# Reshaping a minibinder against an SCP2 domain protein

The target is an SCP2 sterol-binding domain-containing protein from Mesorhizobium caraganae: MRQATRIAARARQRLRKRPALTRGKTQRDEENSMGVQEIAEKIKSRVASAGFEHSVKFDTGSDGVIVIDGATISTTDAPTDCTVKLSLDDLDSLIAGDLNPTMAFMSGKIKVEGDMTVAMALSQLLG

The starting design is a 92-residue minibinder: SDVDEVIERLRFYIVFLRKMLLMIKDVRDNLEALRRVERIAEEVSREARELARNNRDDPEVRRLLSIVEDLARIIIRVAKRLIREVERRRNQ

This is the structural model for those sequences.
């Protein structure tokens, strides 16, 4: 309990903003792009209450990004301490608790660039 | 403080490695996953040593780093054994 809570409490960091990742595809792609915005809304209160000290980007490729920086969450691309690459479906499953983060790392569904400790801390927060 | 952050991050590594060790049996027939487990354990061990380098004289940091290194060593040994078993079965 205390260990995970302390890391979450130290996660408060400064924000950055980037242009939104949308458009360049068909109407079907617009519906998929709204998926990251829906996921961002679903986890907004958890991110705000967690106080994550570092910055992480969930990068689903052409489906968009979610940038978490401290208590703030955005779908606008920005530089972060860590990038977690995965499919939109896997991100949705991770947030819903249907994908075990440890298994996802072991099976290669999640690829991490940057500070691996930050990715592990966030996985525990979301899992 | 800086040492408190190091302690918290080492504890995250320990939790993660324990989960990976418990779940390695679920990928015991998956050669790519087993090789990935080996690489992840090696990387966590290296990152833990780097994380701890300026706090090596703190008793709790030393204790937690030792646990990370022990867990990583066990995971790597188990992964290598399972890889050999998978390769042997494929050559039969």
């Amino acid at each position: 309990m205390r260990q995970a809570t302390r890391i979450a409490a130290r996660a408060r960091q400064r924000l950055r903003k980037r242009p939104a990742l949308t458009r360049g595809k068909t109407q079907r792609d617009e519906e998929n792009s709204m998926g990251v915005q829906e996921i961002a809304e679903k986890i907004k209160s958890r991110v705000a209450s967690a106080g994550f000290e570092h910055s992480v980007k969930f990068d689903t490729g052409s489906d968009g990004v979610i940038v978490i920086d401290g208590a703030t969450i955005s779908t606008t691309d920005a530089p972060t301490d860590c990038t977690v690459k995965l499919s939109l479906d896997d991100l949705d499953s991770l947030i819903a608790g249907d994908l075990n983060p440890t298994m996802a790392f072991m099976s290669g569904k999640i690829k991490v660039e940057g500070d691996m400790t930050v990715a592990m801390a966030l996985s525990q927060l979301l899992g | 403080s800086d040492v408190d952050e190091v302690i918290e991050r080492l504890r995250f590594y320990i939790v993660f490695l324990r989960k990976m060790l418990l779940m390695i049996k679920d990928v015991r027939d998956n050669l790519e996953a087993l090789r990935r487990v080996e690489r992840i354990a090696e990387e966590v061990s290296r990152e833990a040593r780097e994380l701890a380098r300026n706090n090596r004289d703190d008793p709790e940091v030393r204790r937690l780093l030792s646990i990370v290194e022990d867990l990583a060593r066990i995971i790597i040994r188990v992964a290598k054994r399972l890889i050999r078993e998978v390769e042997r079965r494929r050559n039969q």

The binder's first two helices face a largely hydrophobic, helical surface that includes target M103, F105, M106, M116 and M120. Polar target residues such as S107, D115, T117 and Q124 lie nearby.

Each trial changes the parent sequence, meaning the best design so far. The structures and binding effects, however plausible, are computed predictions rather than measurements.

## The hydrophobic surface and the loop at target D115

Problem 1. How does binding shift, if at all, with R11A and M20F?

Solution. Predicted binding doesn't shift appreciably, so the parent sequence stays. On binder helix 1, A11 gives up only a glancing contact. M20 rests on target M106, and F20 also reaches T102 and F105. However, the binder moves, its F16 losing target T102 and its I40 losing target F105 and M116. The gains and losses may cancel.

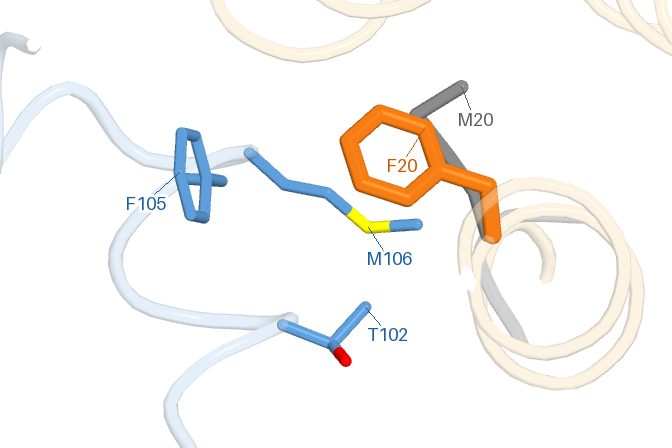
M20F, with the old side chain gray, the new one orange, and target T102, F105 and M106 blue. Here and below, any dashes link polar atoms that lie close in one sampled model; some don't hold up in repeat predictions, and the text doesn't count them.

Problem 2. With E47R, would the binder hold on more firmly?

Solution. No, it is predicted to hold about as firmly, and the change is dropped. On binder helix 2, E47 sits near the similarly negative target D115. Arginine removes that repulsion, but in the shifted pose it only grazes target G114 and D115.

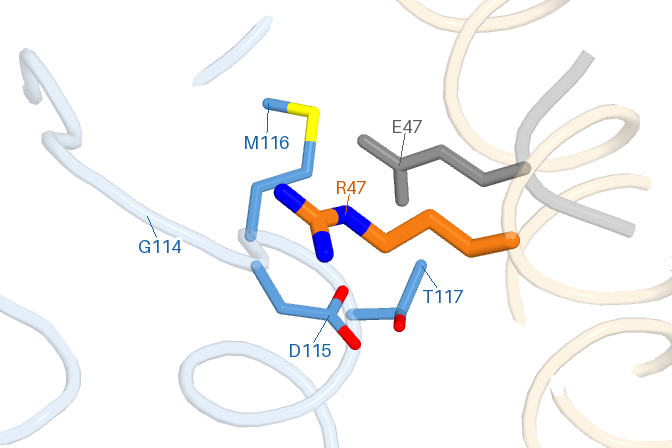
E47R beside target G114, D115, M116 and T117.

Problem 3. How would you characterise the outcome of E47K?

Solution. Predicted binding is essentially unchanged, so E47 stays. Binder K47 forms a salt bridge with target D115 and touches T117, but the pose moves and binder R9 loses its own bridge to D115. One charge pair apparently just replaces another.

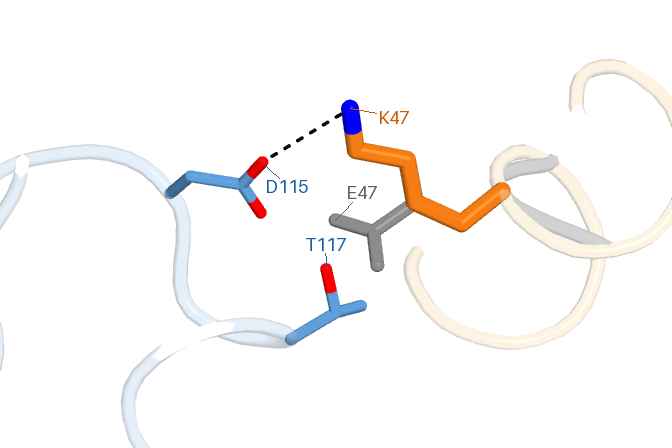
E47K with target D115 and T117, the old binder overlaid on the new pose.

Problem 4. Is E8D with F16I an upgrade?

Solution. No, it is a large predicted downgrade and is discarded. On binder helix 1, the F16 ring spans target T102, F105 and M120, whereas the smaller, branched isoleucine keeps only M120. The pose shifts, and binder D8 lacks E8's contact with target I7. Losing the ring is the likelier cause, though the trial does not separate the changes.

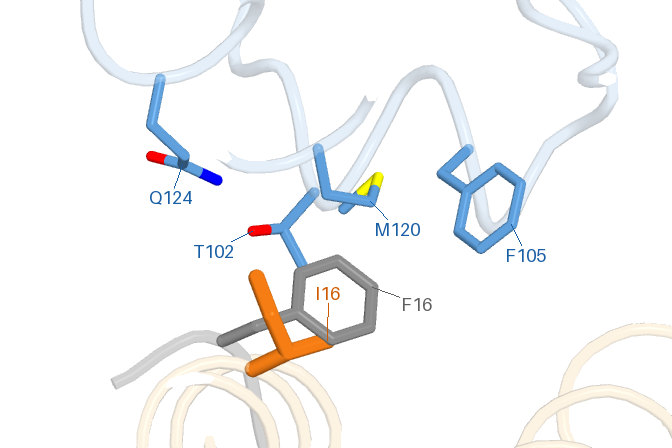
F16I among target T102, F105, M120 and Q124.

Problem 5. Does the Y13W variant still hold on as well?

Solution. Yes, about as well in the prediction, and Y13 stays. At this helix 1 position, both rings lie against target T117 and M120. Tryptophan's extra bulk finds no new partner.

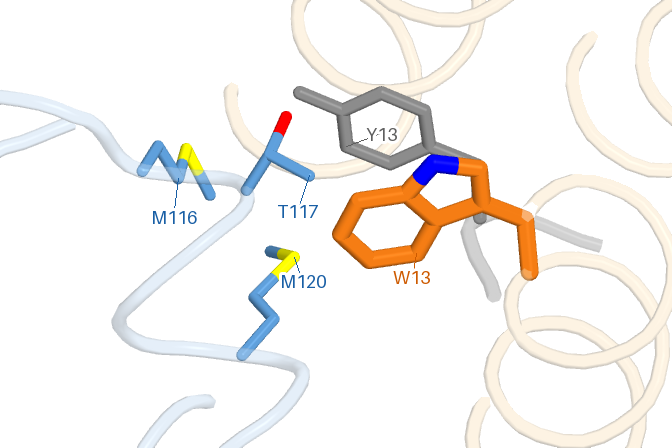
Y13W against target M116, T117 and M120.

## Around target S107 and the start of binder helix 1

Problem 6. Which way, if any, does R36V shift binding?

Solution. Predicted binding shifts sharply downward, so R36 stays. From binder helix 2, arginine hydrogen-bonds to the backbone of target M106 and S107 and leans on M106 and G108. Valine is short, nonpolar and less suited to helices, any of which might matter. The variant has no reliably modelled placement, so its contacts cannot settle the cause.

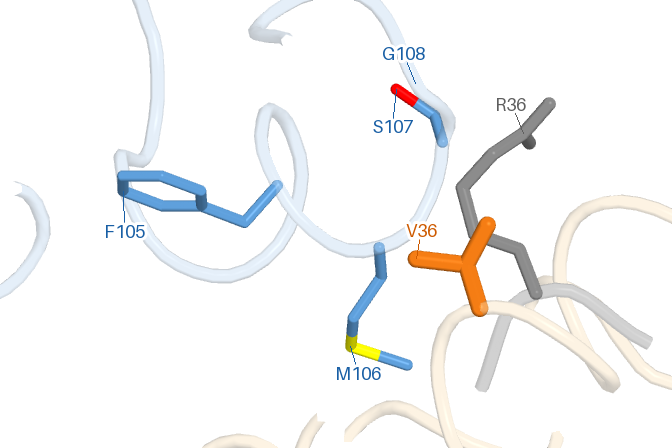
R36V near target F105, M106, S107 and G108.

Problem 7. Would E5Y with A33I give a firmer hold?

Solution. No, the predicted hold is much the same, and neither is kept. Binder Y5, like E5, only skims the target. On helix 2, I33 settles against target M106 and S107, where alanine hardly reaches. But the binder moves, its D26 losing target M103 and its I40 losing target M116, perhaps offsetting both the new packing and binder E47's departure from target D115.

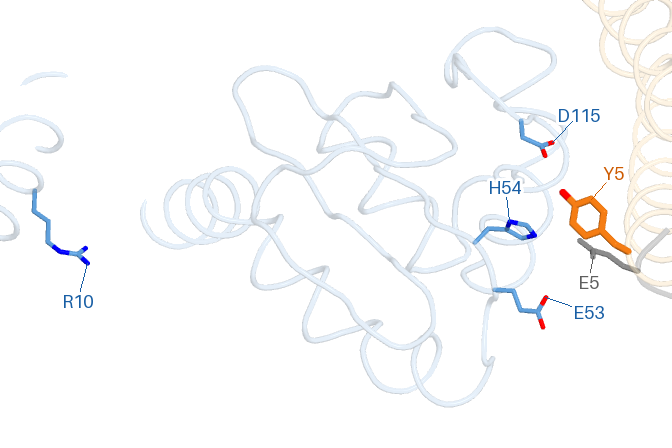
E5Y with target R10, E53, H54 and D115.

Problem 8. What is the binding outcome of I7N with E8Q?

Solution. Binding is predicted to be about unchanged, and the parent sequence stands. Binder position 7 makes no lasting contact either way. Q8 loses E8's contact with target I7, and binder I40 leaves target M116, suggesting that both contacts are dispensable.

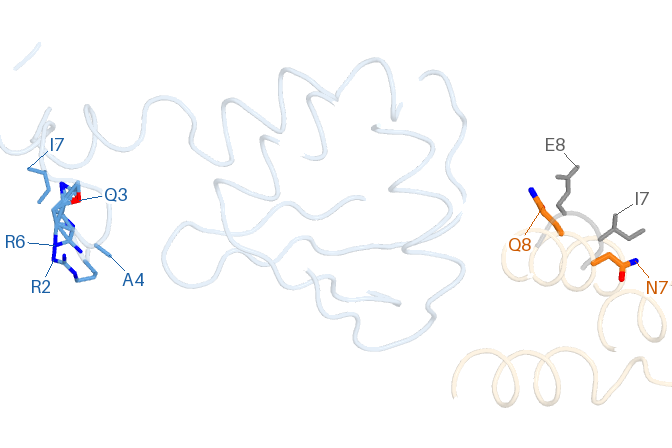
Binder changes E8Q and I7N with target R2, Q3, A4, R6 and I7.

## Target M116 and the polar rim

Problem 9. Is Y13F an upgrade?

Solution. Yes, a predicted upgrade, and F13 enters the parent sequence. The ring keeps target T117 and M120 and adds M116. Binder V15 also gains target Q124, while binder I40 loses M116. Removing the hydroxyl plausibly suits these methionine-rich surroundings, which seem to prefer a compact, wholly nonpolar ring to tyrosine or tryptophan.

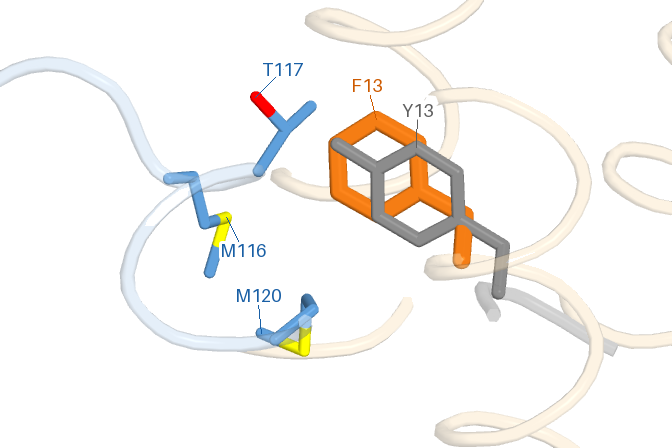
Y13F against target M116, T117 and M120.

Problem 10. Does the E43R variant hold on as well as before?

Solution. Yes, and it is predicted to hold even better, so R43 is carried forward. On binder helix 2, glutamate simply rests against target M116. Arginine keeps that contact and hydrogen-bonds to the backbone of target V112 and G114. It can donate to backbone carbonyls, as glutamate cannot, which probably explains the gain even though binder V15 slips off target Q124.

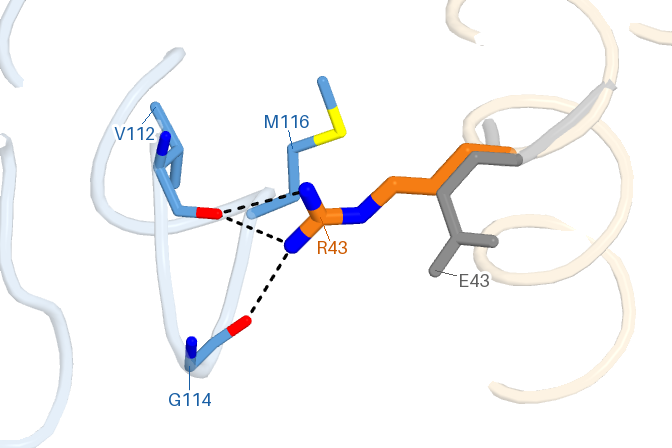
E43R beside target V112, G114 and M116.

Problem 11. Does binding shift with R36N?

Solution. It hardly shifts in the prediction, and R36 remains. Asparagine loses the backbone hydrogen bonds to target M106 and S107, and binder D26 loses target M103. Those bonds therefore seem unnecessary here. Asparagine may fare better than valine because it is polar, or because the parent sequence now has R43 as another anchor.

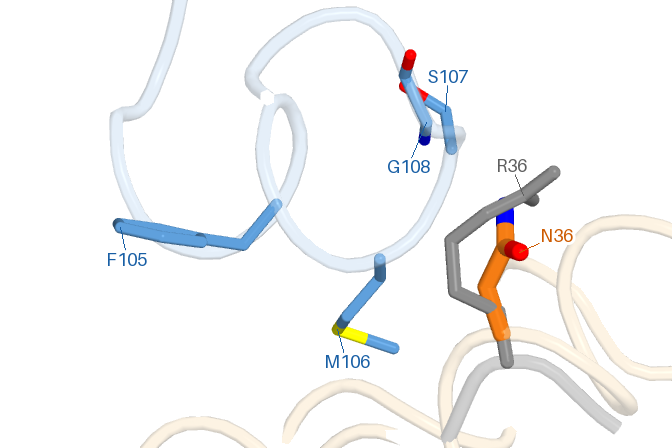
R36N near target F105, M106, S107 and G108.

Problem 12. With R9K and V15R, would the binder hold on more firmly?

Solution. Yes, more firmly by prediction, and both helix 1 changes join the parent sequence. Going into this trial, binder R9 hydrogen-bonds to target H54 and T117. K9 instead forms a salt bridge with target D115 while still touching T117. Binder V15 scarcely reaches target Q124, but the longer R15 hydrogen-bonds to it. Either change, or both, could supply the gain.

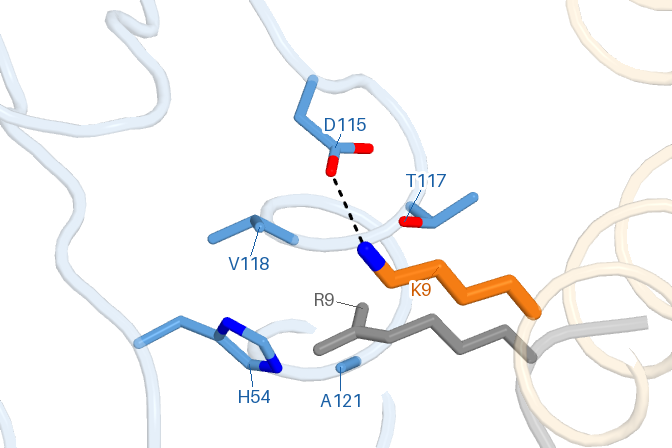
R9K with target H54, D115, T117, V118 and A121.

Problem 13. How would you describe the effect of A33H?

Solution. Predicted binding is effectively unchanged, and A33 stays. Alanine brushes target M106, while histidine rests on target S107. As with I33 earlier, added contact at this edge brings no evident benefit.

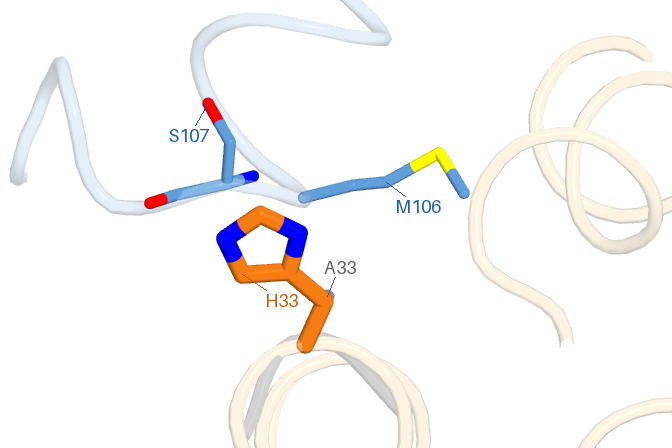
A33H beside target M106 and S107.

## Along binder helix 1

Problem 14. Does K9S count as an upgrade?

Solution. No, it is a predicted downgrade, so K9 stays. Serine still touches target T117 but, being short and uncharged, cannot form the salt bridge to D115. This single change suggests that the charge pair matters.

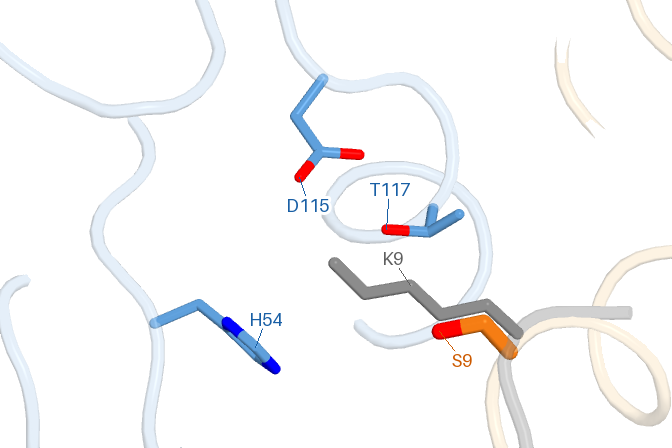
K9S with target H54, D115 and T117.

Problem 15. Does the binder hold on as well with E8R?

Solution. Yes, about as well in the model, and the change is set aside. Neither side chain has a stable target contact, so the charge reversal probably has little to act on.

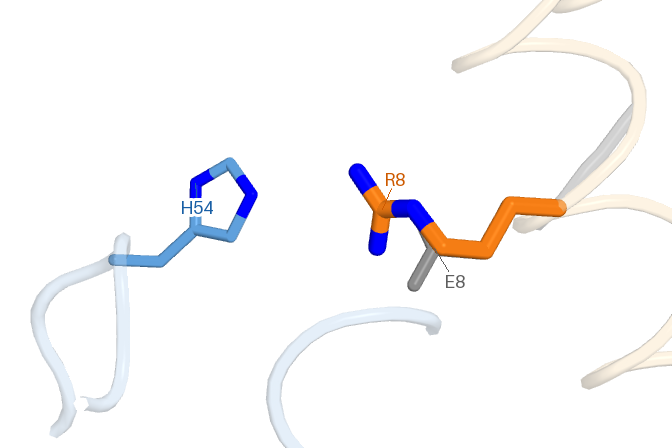
E8R with target H54.

Problem 16. How does binding move, if at all, with K9R and F16I?

Solution. Predicted binding falls steeply, and both are rejected. Binder R9 keeps the bridge to target D115 and adds a hydrogen bond to T117, but binder I16 again loses target T102 and F105. Binder F13, R15 and V27 also lose their respective interactions with target M120, Q124 and M106. Two large drops sharing F16I point to the missing ring, although that change is never tested alone.

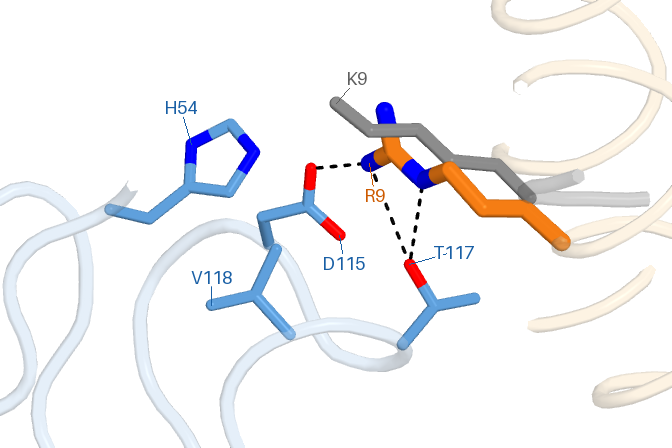
K9R with target H54, D115, T117 and V118.

## Around target M120 and Q124

Problem 17. Would F12L with R28P tighten the hold?

Solution. No, the expected hold is about the same, and neither is adopted. Binder L12 keeps target M120 and A121 but loses Q124, so a smaller hydrophobic side chain seems adequate. In a binder loop, P28 grazes target S107, where R28 has no settled contact. Binder D26 loses target M103.

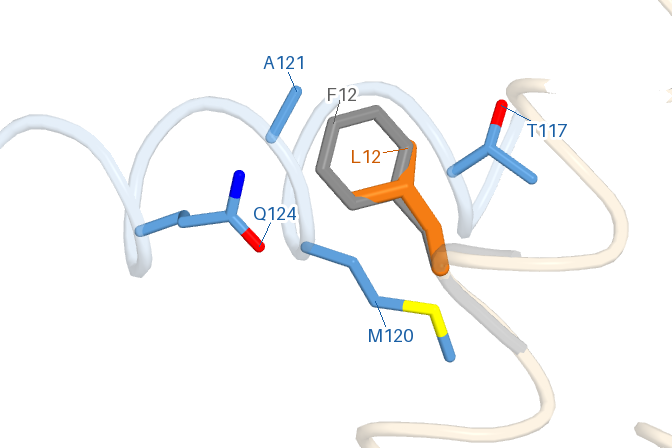
F12L among target T117, M120, A121 and Q124.

Problem 18. How would you characterise binding with V44I?

Solution. It is predicted to be roughly unchanged, and V44 stays. On binder helix 2, valine touches target M116, and isoleucine's extra carbon extends the contact to M120. The contacts do not explain why this brings no gain.

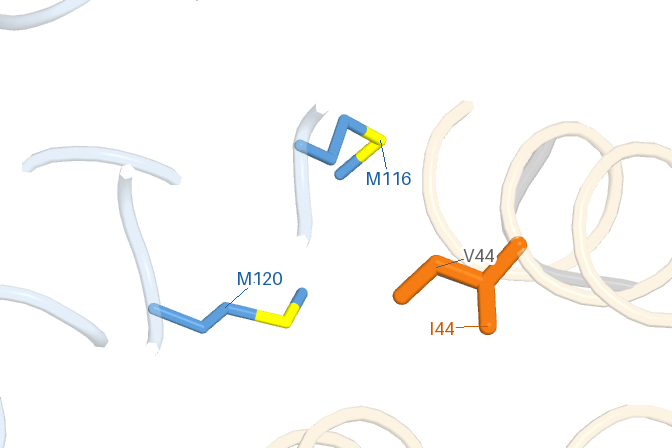
V44I against target M116 and M120.

Problem 19. Is E5V with R15K an upgrade?

Solution. No, more of a predicted sidegrade, and the parent sequence stands. Binder V5 loses a faint contact with target H54, and binder K15 only brushes target Q124, without arginine's hydrogen bond. That bond may thus contribute little, which hints, without proof, that R9K matters more in trial 12.

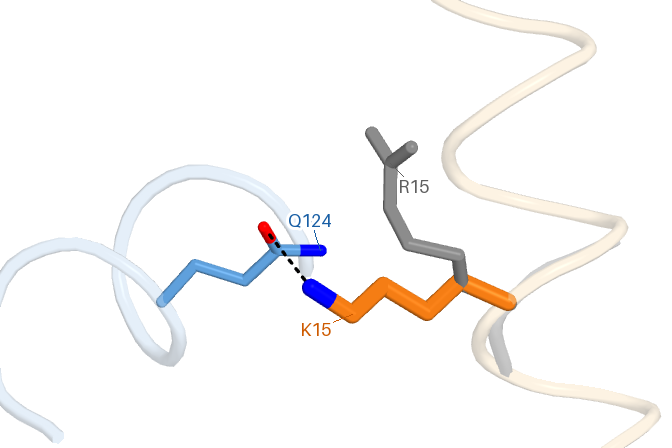
R15K beside target Q124.

## The whole interface

The best design carries R9K, Y13F, V15R and E43R: SDVDEVIEKLRFFIRFLRKMLLMIKDVRDNLEALRRVERIAERVSREARELARNNRDDPEVRRLLSIVEDLARIIIRVAKRLIREVERRRNQ

It is predicted to bind far better than the starting design, with a confidently modelled interface.

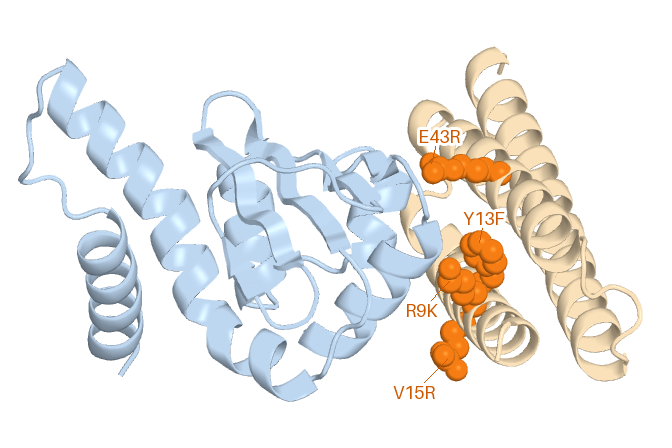
The final complex, with the target pale blue, the binder pale orange and the side chains that differ from the start as orange spheres.

The predictions favor a hydrophobic face on binder helix 1, with F16 spanning target T102, F105 and M120, and phenylalanine rather than tyrosine or tryptophan at binder position 13. Position 12 appears to accept phenylalanine or leucine. Binder M20, M23, V27 and V37 cover target M106, while binder I40 meets target F105 and binder V44 meets target M116.

At the rim, they favor a positive side chain at binder position 9, paired with target D115, and arginine at 43, reaching the backbone of target V112 and G114. Binder position 15 takes arginine or lysine, and 36 takes arginine or, at least alongside R43, asparagine.

They argue against valine at binder position 36, serine at 9 and, very probably, isoleucine at 16. Extra bulk at 20, 33 or 44 and charge reversal at 8 or 47 bring no predicted gain in the variants tried.